# Exploring substitutions in a nanobody against a phage tail assembly protein

The target was a phage tail assembly protein from Gammaproteobacteria.

Target sequence: MTQATQDTSEPTLPKWLKLVDESVTVTLKYPTLISGVLTDSLTMRAPSLKDWRASKIAGNGDYEKQELSLFGSLTGLSEVELLTLKFKDYQRLTAGYFRLVEEDDV

Starting nanobody, numbered sequentially along the chain: EVQLLESGGGEVQPGGSLRLSCAASGFTIDNYLMSWYRQAPGKQREWVSTIVYGDFTFYAESVKGRFTISRDNAKNTLYLQMSSLRAEDTAVYYCARSSYAVGYNDPEVIDVWGQGTLVTVKP

Backbone model:
Amino acid sequence: MTQATQDTSEPTLPKWLKLVDESVTVTLKYPTLISGVLTDSLTMRAPSLKDWRASKIAGNGDYEKQELSLFGSLTGLSEVELLTLKFKDYQRLTAGYFRLVEEDDV
Amino acid sequence: EVQLLESGGGEVQPGGSLRLSCAASGFTIDNYLMSWYRQAPGKQREWVSTIVYGDFTFYAESVKGRFTISRDNAKNTLYLQMSSLRAEDTAVYYCARSSYAVGYNDPEVIDVWGQGTLVTVKP
């Protein structure tokens, strides 16, 4: 079960995170060259059950491999491209992921 | 040296409150997913709560509305404010660190555990 309860004192979304439909757009603190294109934002779609199962297979018990596979599928980036992100921007992407998977309360 | 050290456990009456603390050393807690887990006698460790970058917080259904996770980045310390305590909350409480969002509520994702602090809620 991936469900969790949001904190009742949840603040407004940070300026670097925008939720639209079933996607989040994350503004990078450090614009990064990805495949030769200077990229200043990434969009992550909400995972489906298919996405989750594929990532679990790819990870084969290794959470790092599973997460890189999953985030790669959700953002359209390769694992090498994800590893190019500055650490703080990867953390922003992680926060975006949580916003997509933890919004299940009525 | 990476360490997590819990404190603040003790004995309380039902309906009581406790605040647990976890002092982290050797790393900056703001760079990681930080969690509380608990283990009642004879049971498996179970996830209680997680705080992530941007101060988003998540709770197990059994503690929702009663427990509050927080952190003080200046003190490099994680907290768990527990209120409306019940007998079933009796457990050793562990501070935990992980680097990965997938499996955030699975103890197998944890790469650093604290030693634990005992919370006993008397009947």

All structures and binding changes described here were computed by a model that assessed each variant's interface, and none was measured.

## 1. N31D

The first design carried N31D in CDR1, and predicted binding was essentially unchanged. Asp31 still rested against target Phe87 and turned the hydrogen bond with target Lys88 into a salt bridge, but a backbone hydrogen bond to target Gln91 disappeared. The gain and loss may have offset each other. The starting nanobody remained the incumbent, the best design so far.

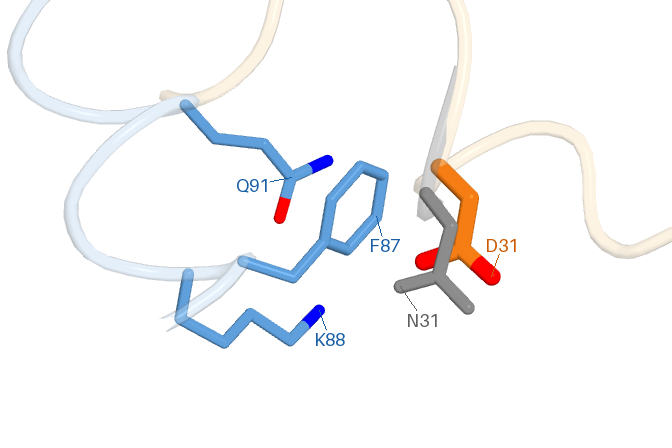
N31D is shown with the old side chain in gray, the new one in orange, and target Phe87, Lys88 and Gln91 in blue. Throughout, dashed lines are the polar contacts of just the one model drawn; some don't hold up in repeat predictions, and the text doesn't count them.

## 2. V109A

With V109A in CDR3, predicted binding improved. Both valine and alanine lay against target Tyr63, so the contacts did not explain the gain, although the smaller side chain evidently sufficed to reach the ring. This design became the incumbent.

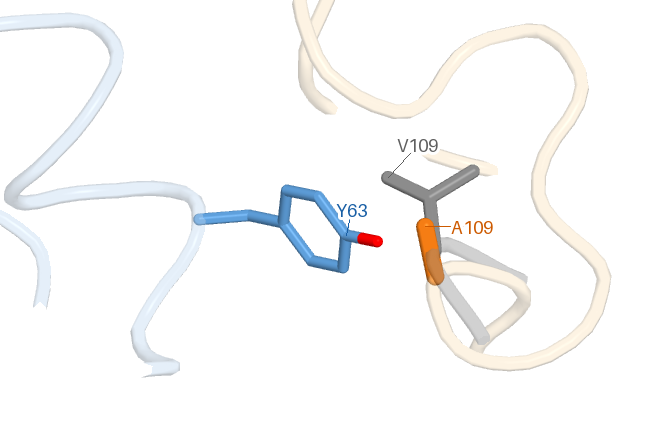
V109A is shown beside target Tyr63.

## 3. Y53P+S99T+Y100F

Combining Y53P+S99T+Y100F improved predicted binding. In CDR2, Tyr53 had touched target Trp16, Lys88, Gln91 and Arg92, whereas the compact Pro53 kept only Gln91. In CDR3, Ser99 had lacked a stable partner, but Thr99, with its extra methyl group, met target Phe87 and made a backbone hydrogen bond to Gln91. Phe100 stayed against target Glu64 and Glu67 while exchanging Tyr63 for Tyr90.

The nanobody also shifted, bringing its Tyr32 onto target Phe87, while its Asp30 and Tyr104 lost hydrogen bonds. The overall fit may have been better, but no single substitution could be credited. All three were carried forward.

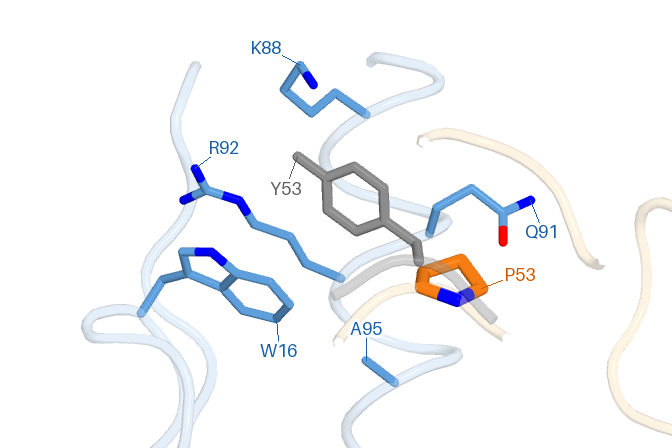
Y53P is shown with target Trp16, Lys88, Gln91, Arg92 and Ala95.

## 4. N31V+T99H+V102I

For N31V+T99H+V102I, predicted binding was reduced. Val31 replaced the hydrogen bond to target Lys88 with nonpolar contact, and His99 kept threonine's interactions. In CDR3, the longer Ile102 traded target Trp52 for Tyr97, and nearby binder Phe100 lost target Tyr90. Added bulk may have unsettled this loop, although the effects could not be separated. The incumbent stood.

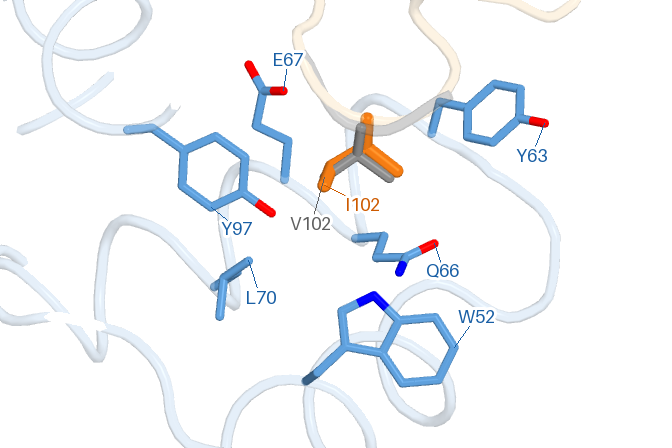
V102I is shown among target Trp52, Tyr63, Gln66, Glu67, Leu70 and Tyr97.

## 5. N31L+N105R

The pair N31L+N105R improved predicted binding. Leu31 gave up the hydrogen bond to target Lys88 and lay against both that residue and Phe87, a plausible match for an aromatic ring and the hydrocarbon stem of lysine. Position 105 in CDR3 had no persistent target contact before or after.

Elsewhere, binder Phe56 reached target Asp104, and binder Thr57 and Tyr59 formed backbone hydrogen bonds to Asp105 in the target's C-terminal tail. Either substitution could have been responsible, and both entered the incumbent.

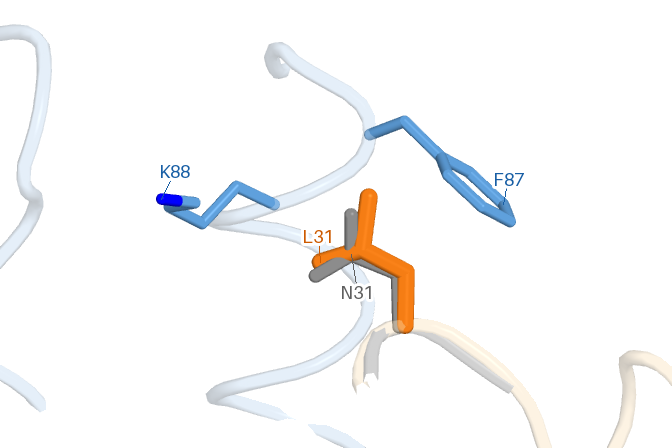
N31L is shown next to target Phe87 and Lys88.

## 6. F58Y+V102T+D106P

Introducing F58Y+V102T+D106P sharply reduced predicted binding. Tyr58 in CDR2 preserved the contacts with target Phe98 and Glu102. Thr102 hydrogen-bonded to the backbone of target Tyr63, a residue valine had leaned against, while Pro106 in CDR3 lost aspartate's hydrogen bond to Tyr63 and hardly reached it. Some tail contacts also vanished. A poorer fit around target Tyr63 was one plausible cause, and none of the substitutions was kept.

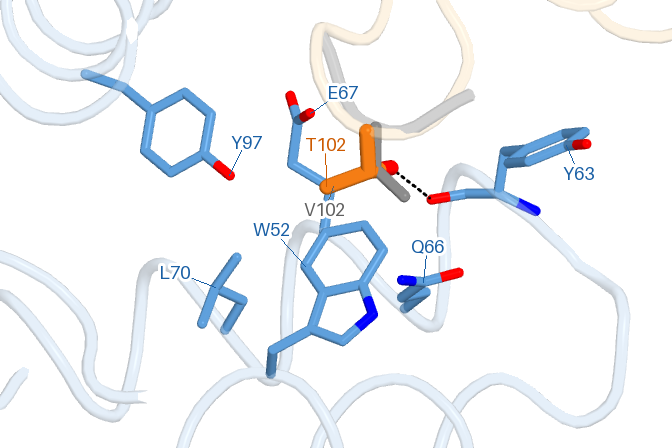
V102T is shown with target Trp52, Tyr63, Gln66, Glu67, Leu70 and Tyr97.

## 7. Y32I+G54K

After Y32I+G54K, predicted binding was greatly reduced. In CDR1, Ile32 lost the tyrosine's contact with target Phe87, as did its neighbor Leu31. In CDR2, Gly54 had only grazed target Pro14, Trp16 and Ala95. Lysine settled against Pro14, while binder Pro53 and Phe56 lost target Gln91 and Leu13, respectively. Removing the aromatic ring, crowding the glycine site, or both may have displaced the loops. The incumbent was retained.

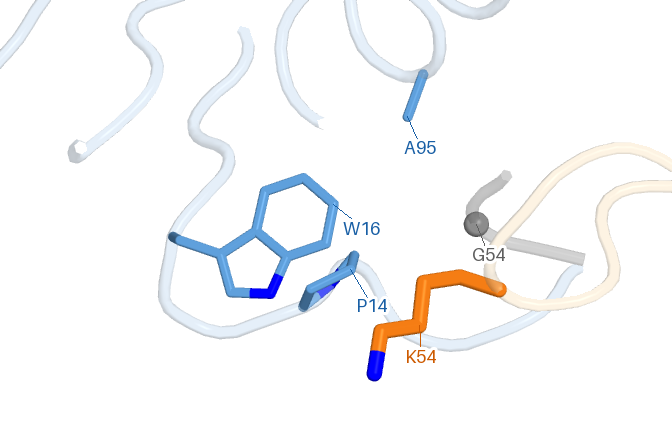
G54K is shown near target Pro14, Trp16 and Ala95.

## 8. T57K

The CDR2 substitution T57K left predicted binding about the same. Lys57 lost a backbone hydrogen bond to target Asp104 but kept the main-chain pairing with Asp105. Despite these acidic neighbors, its positive charge found no salt bridge. Thr57 stayed in the incumbent.

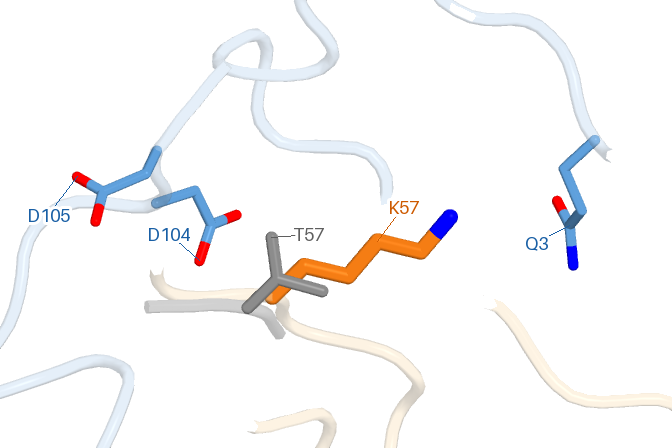
T57K is shown with target Gln3, Asp104 and Asp105.

## 9. F56M

With F56M in CDR2, predicted binding was effectively unchanged. Phe56 had spanned target Leu13, Leu17, Ala95, Arg99 and Asp104, whereas methionine touched Phe98 and Arg99. Binder Thr57 and Tyr59 lost their bonds to target Asp105, and binder Leu31 gained a backbone hydrogen bond to target Gln91. A flexible hydrophobic side chain apparently served about as well as the ring, and the tail bonds seemed dispensable here. The incumbent kept Phe56.

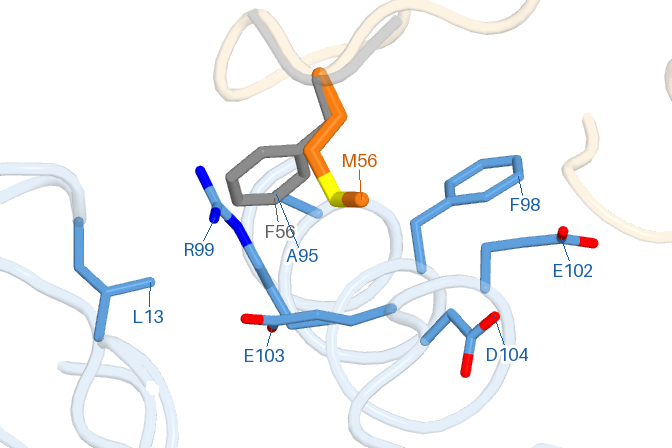
F56M is shown amid target Leu13, Ala95, Phe98, Arg99, Glu102, Glu103 and Asp104.

## 10. G54L+F56Q+F100N

The design G54L+F56Q+F100N showed a large reduction in predicted binding. Leu54 made fuller contact with target Pro14, Trp16 and Ala95 than glycine had, but Gln56 retained only target Asp104. Asn100 touched target Tyr63 and Glu64, losing Glu67 and Tyr90, and binder Thr99 came away from target Phe87 and Gln91. Replacing two aromatic rings with polar amides probably removed useful packing, though the loss of glycine may also have mattered. The design was set aside.

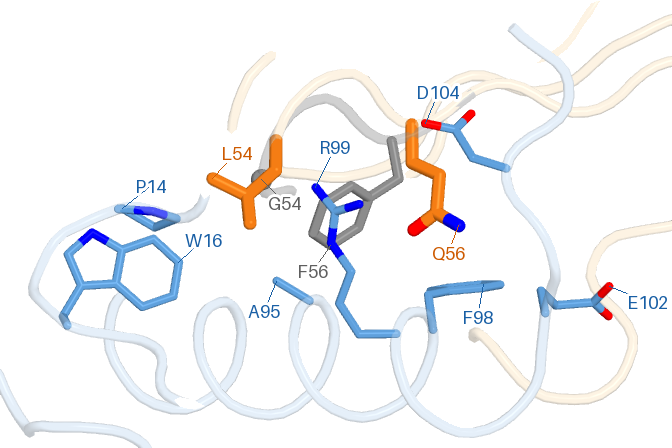
G54L+F56Q is shown with target Pro14, Trp16, Ala95, Phe98, Arg99, Glu102 and Asp104.

## 11. D106N

In CDR3, D106N made no appreciable difference to predicted binding. Like aspartate, asparagine rested against target Tyr63 and hydrogen-bonded to it, suggesting that shape and polarity mattered more here than charge. Binder Tyr104 regained a hydrogen bond to target Glu102 without evident benefit. The incumbent was not replaced.

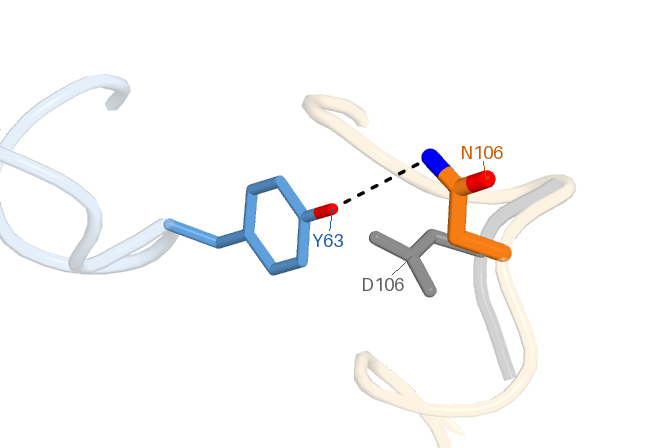
D106N is shown beside target Tyr63.

## 12. T57H

When T57H was introduced, predicted binding held steady. His57 preserved the backbone hydrogen bonds to target Asp104 and Asp105, and binder Tyr104 again bonded to target Glu102. Together with T57K, this suggested that the position tolerated different side chains because it worked through its main chain. The incumbent kept threonine.

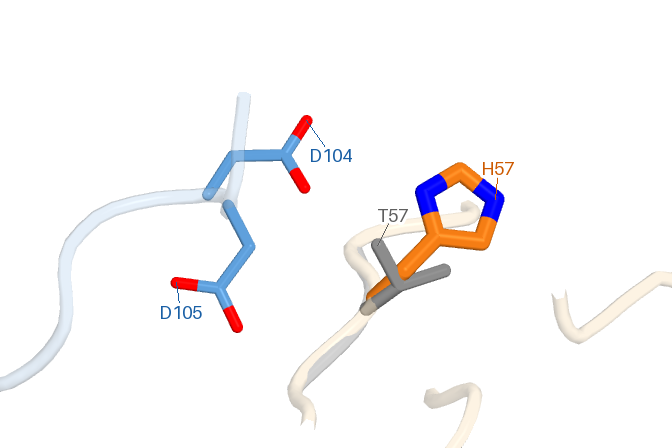
T57H is shown alongside target Asp104 and Asp105.

## 13. L33F+Y104L

Together, L33F+Y104L reduced predicted binding. Both original residues, in CDR1 and CDR3 respectively, had touched target Phe98. So did both replacements, with Phe33 also reaching target Thr94. Binder Arg105 gained a salt bridge to target Glu102, while some tail contacts were lost. The contacts gave no clear explanation, though moving aromatic bulk may have worsened the fit around Phe98. Neither substitution was adopted.

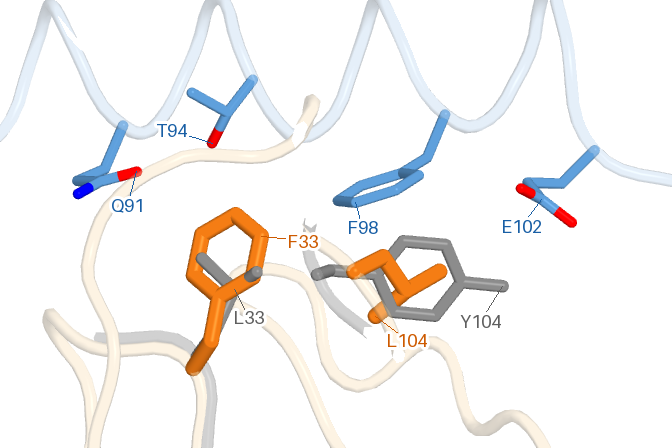
L33F+Y104L is shown with target Gln91, Thr94, Phe98 and Glu102.

## 14. P53Y+A101P

With P53Y+A101P, predicted binding was strongly reduced. The restored Tyr53 reached target Trp16 and Arg92 as well as Gln91. In CDR3, Ala101 had sat against target Tyr97 and Phe98 and made a backbone hydrogen bond to Glu67. Proline, which has no backbone NH, widened the packing but lost that bond. This was a plausible cost, although the reversal at position 53 could have contributed. The incumbent stood.

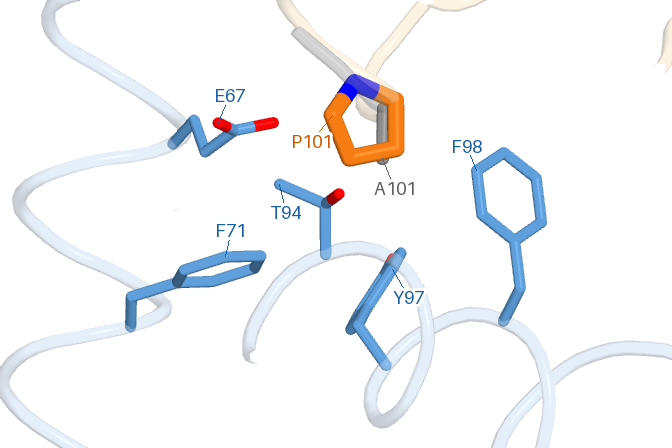
A101P is shown among target Glu67, Phe71, Thr94, Tyr97 and Phe98.

## 15. F58N+A101I

The combination F58N+A101I left predicted binding roughly unchanged. Ile101 kept the backbone bond to target Glu67 and extended its contacts to Phe71 and Thr94. The smaller Asn58 held target Phe98 but lost Glu102, and binder Leu33 parted from Phe98. The largely aromatic site around binder position 101 seemed able to accept a larger nonpolar group, though opposing effects could have cancelled. Neither substitution was carried forward.

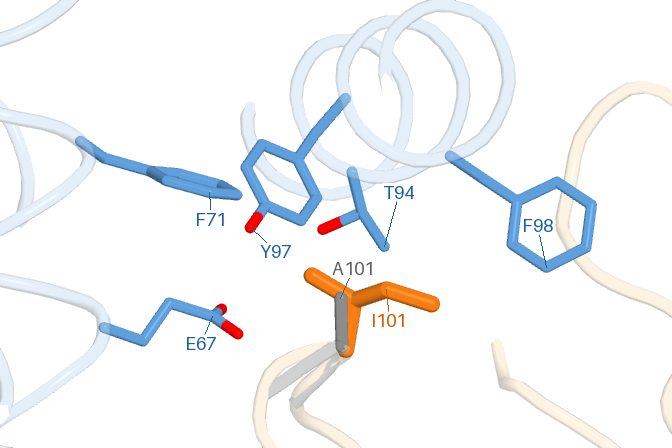
A101I is shown with target Glu67, Phe71, Thr94, Tyr97 and Phe98.

## 16. L33I+V102K

For L33I+V102K, the result was reduced predicted binding. Ile33 kept target Phe98 and added Thr94. Lys102 maintained the backbone bond to target Glu67 and exchanged Gln66 for Tyr97, but formed no salt bridge. Several tail contacts also disappeared. A long, charged side chain may have suited this site less than compact valine, although its effect was not isolated. The incumbent remained.

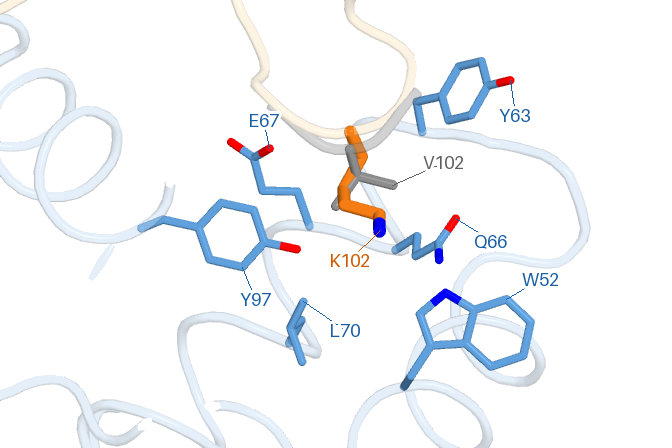
V102K is shown amid target Trp52, Tyr63, Gln66, Glu67, Leu70 and Tyr97.

## 17. A101N

On its own, A101N greatly reduced predicted binding. Asn101 kept alanine's interactions and added hydrogen bonds to target Glu67 and Thr94. Binder Phe56 and Thr57 lost tail contacts, but the same losses had been tolerated with F58N+A101I. Since isoleucine had fitted in that design, polarity was a likelier problem than size: burying an amide among aromatic rings can cost more in lost hydration than new hydrogen bonds repay. Ala101 was retained.

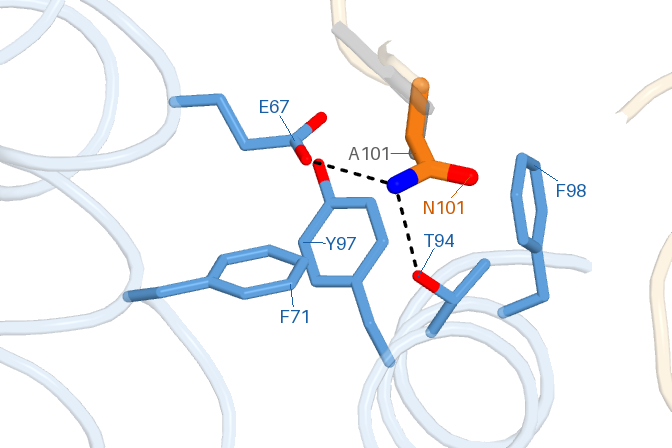
A101N is shown near target Glu67, Phe71, Thr94, Tyr97 and Phe98.

## The final design and what the predictions favored

Design 5 was the best overall, carrying N31L+Y53P+S99T+Y100F+N105R+V109A. Its predicted binding was greatly improved over the starting nanobody, and its interface was modelled with confidence.

Final sequence: EVQLLESGGGEVQPGGSLRLSCAASGFTIDLYLMSWYRQAPGKQREWVSTIVPGDFTFYAESVKGRFTISRDNAKNTLYLQMSSLRAEDTAVYYCARSTFAVGYRDPEAIDVWGQGTLVTVKP

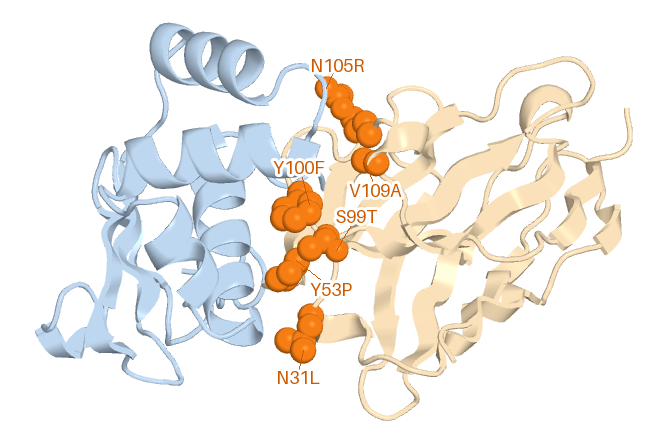
The final complex is shown with the target in pale blue, the binder in pale orange, and side chains that differ from the start as orange spheres.

The predictions favored mostly nonpolar coverage of the target's helices, anchored by backbone hydrogen bonds. In CDR3, binder positions 101 and 102 both bonded to target Glu67. Position 101 did best with a nonpolar residue retaining its backbone NH, and position 102 with valine. Binder Thr99 and Phe100 extended the interface to target Phe87, Tyr90 and Gln91. Beside target Tyr63, the binder could use aspartate or asparagine at 106, and alanine was preferred to valine at 109.

In the other loops, the favored binder placed Leu31 and Tyr32 against target Phe87, with compact Pro53 and Gly54 and a hydrophobic residue at 56. Its Leu33, Val52 and Phe58 joined CDR3 Tyr104 around target Phe98. Many of these preferences came from combined substitutions and so remained tentative. Binder position 57 was permissive, and contacts with the target's tail were an unreliable guide.

The predictions argued most directly against a polar amide at binder position 101. They also disfavored combinations that put proline at 101 or 106, replaced Val102 or Leu33, or enlarged Gly54 while removing interface aromatics. Extra hydrogen bonds and salt bridges were not enough in themselves to improve predicted binding.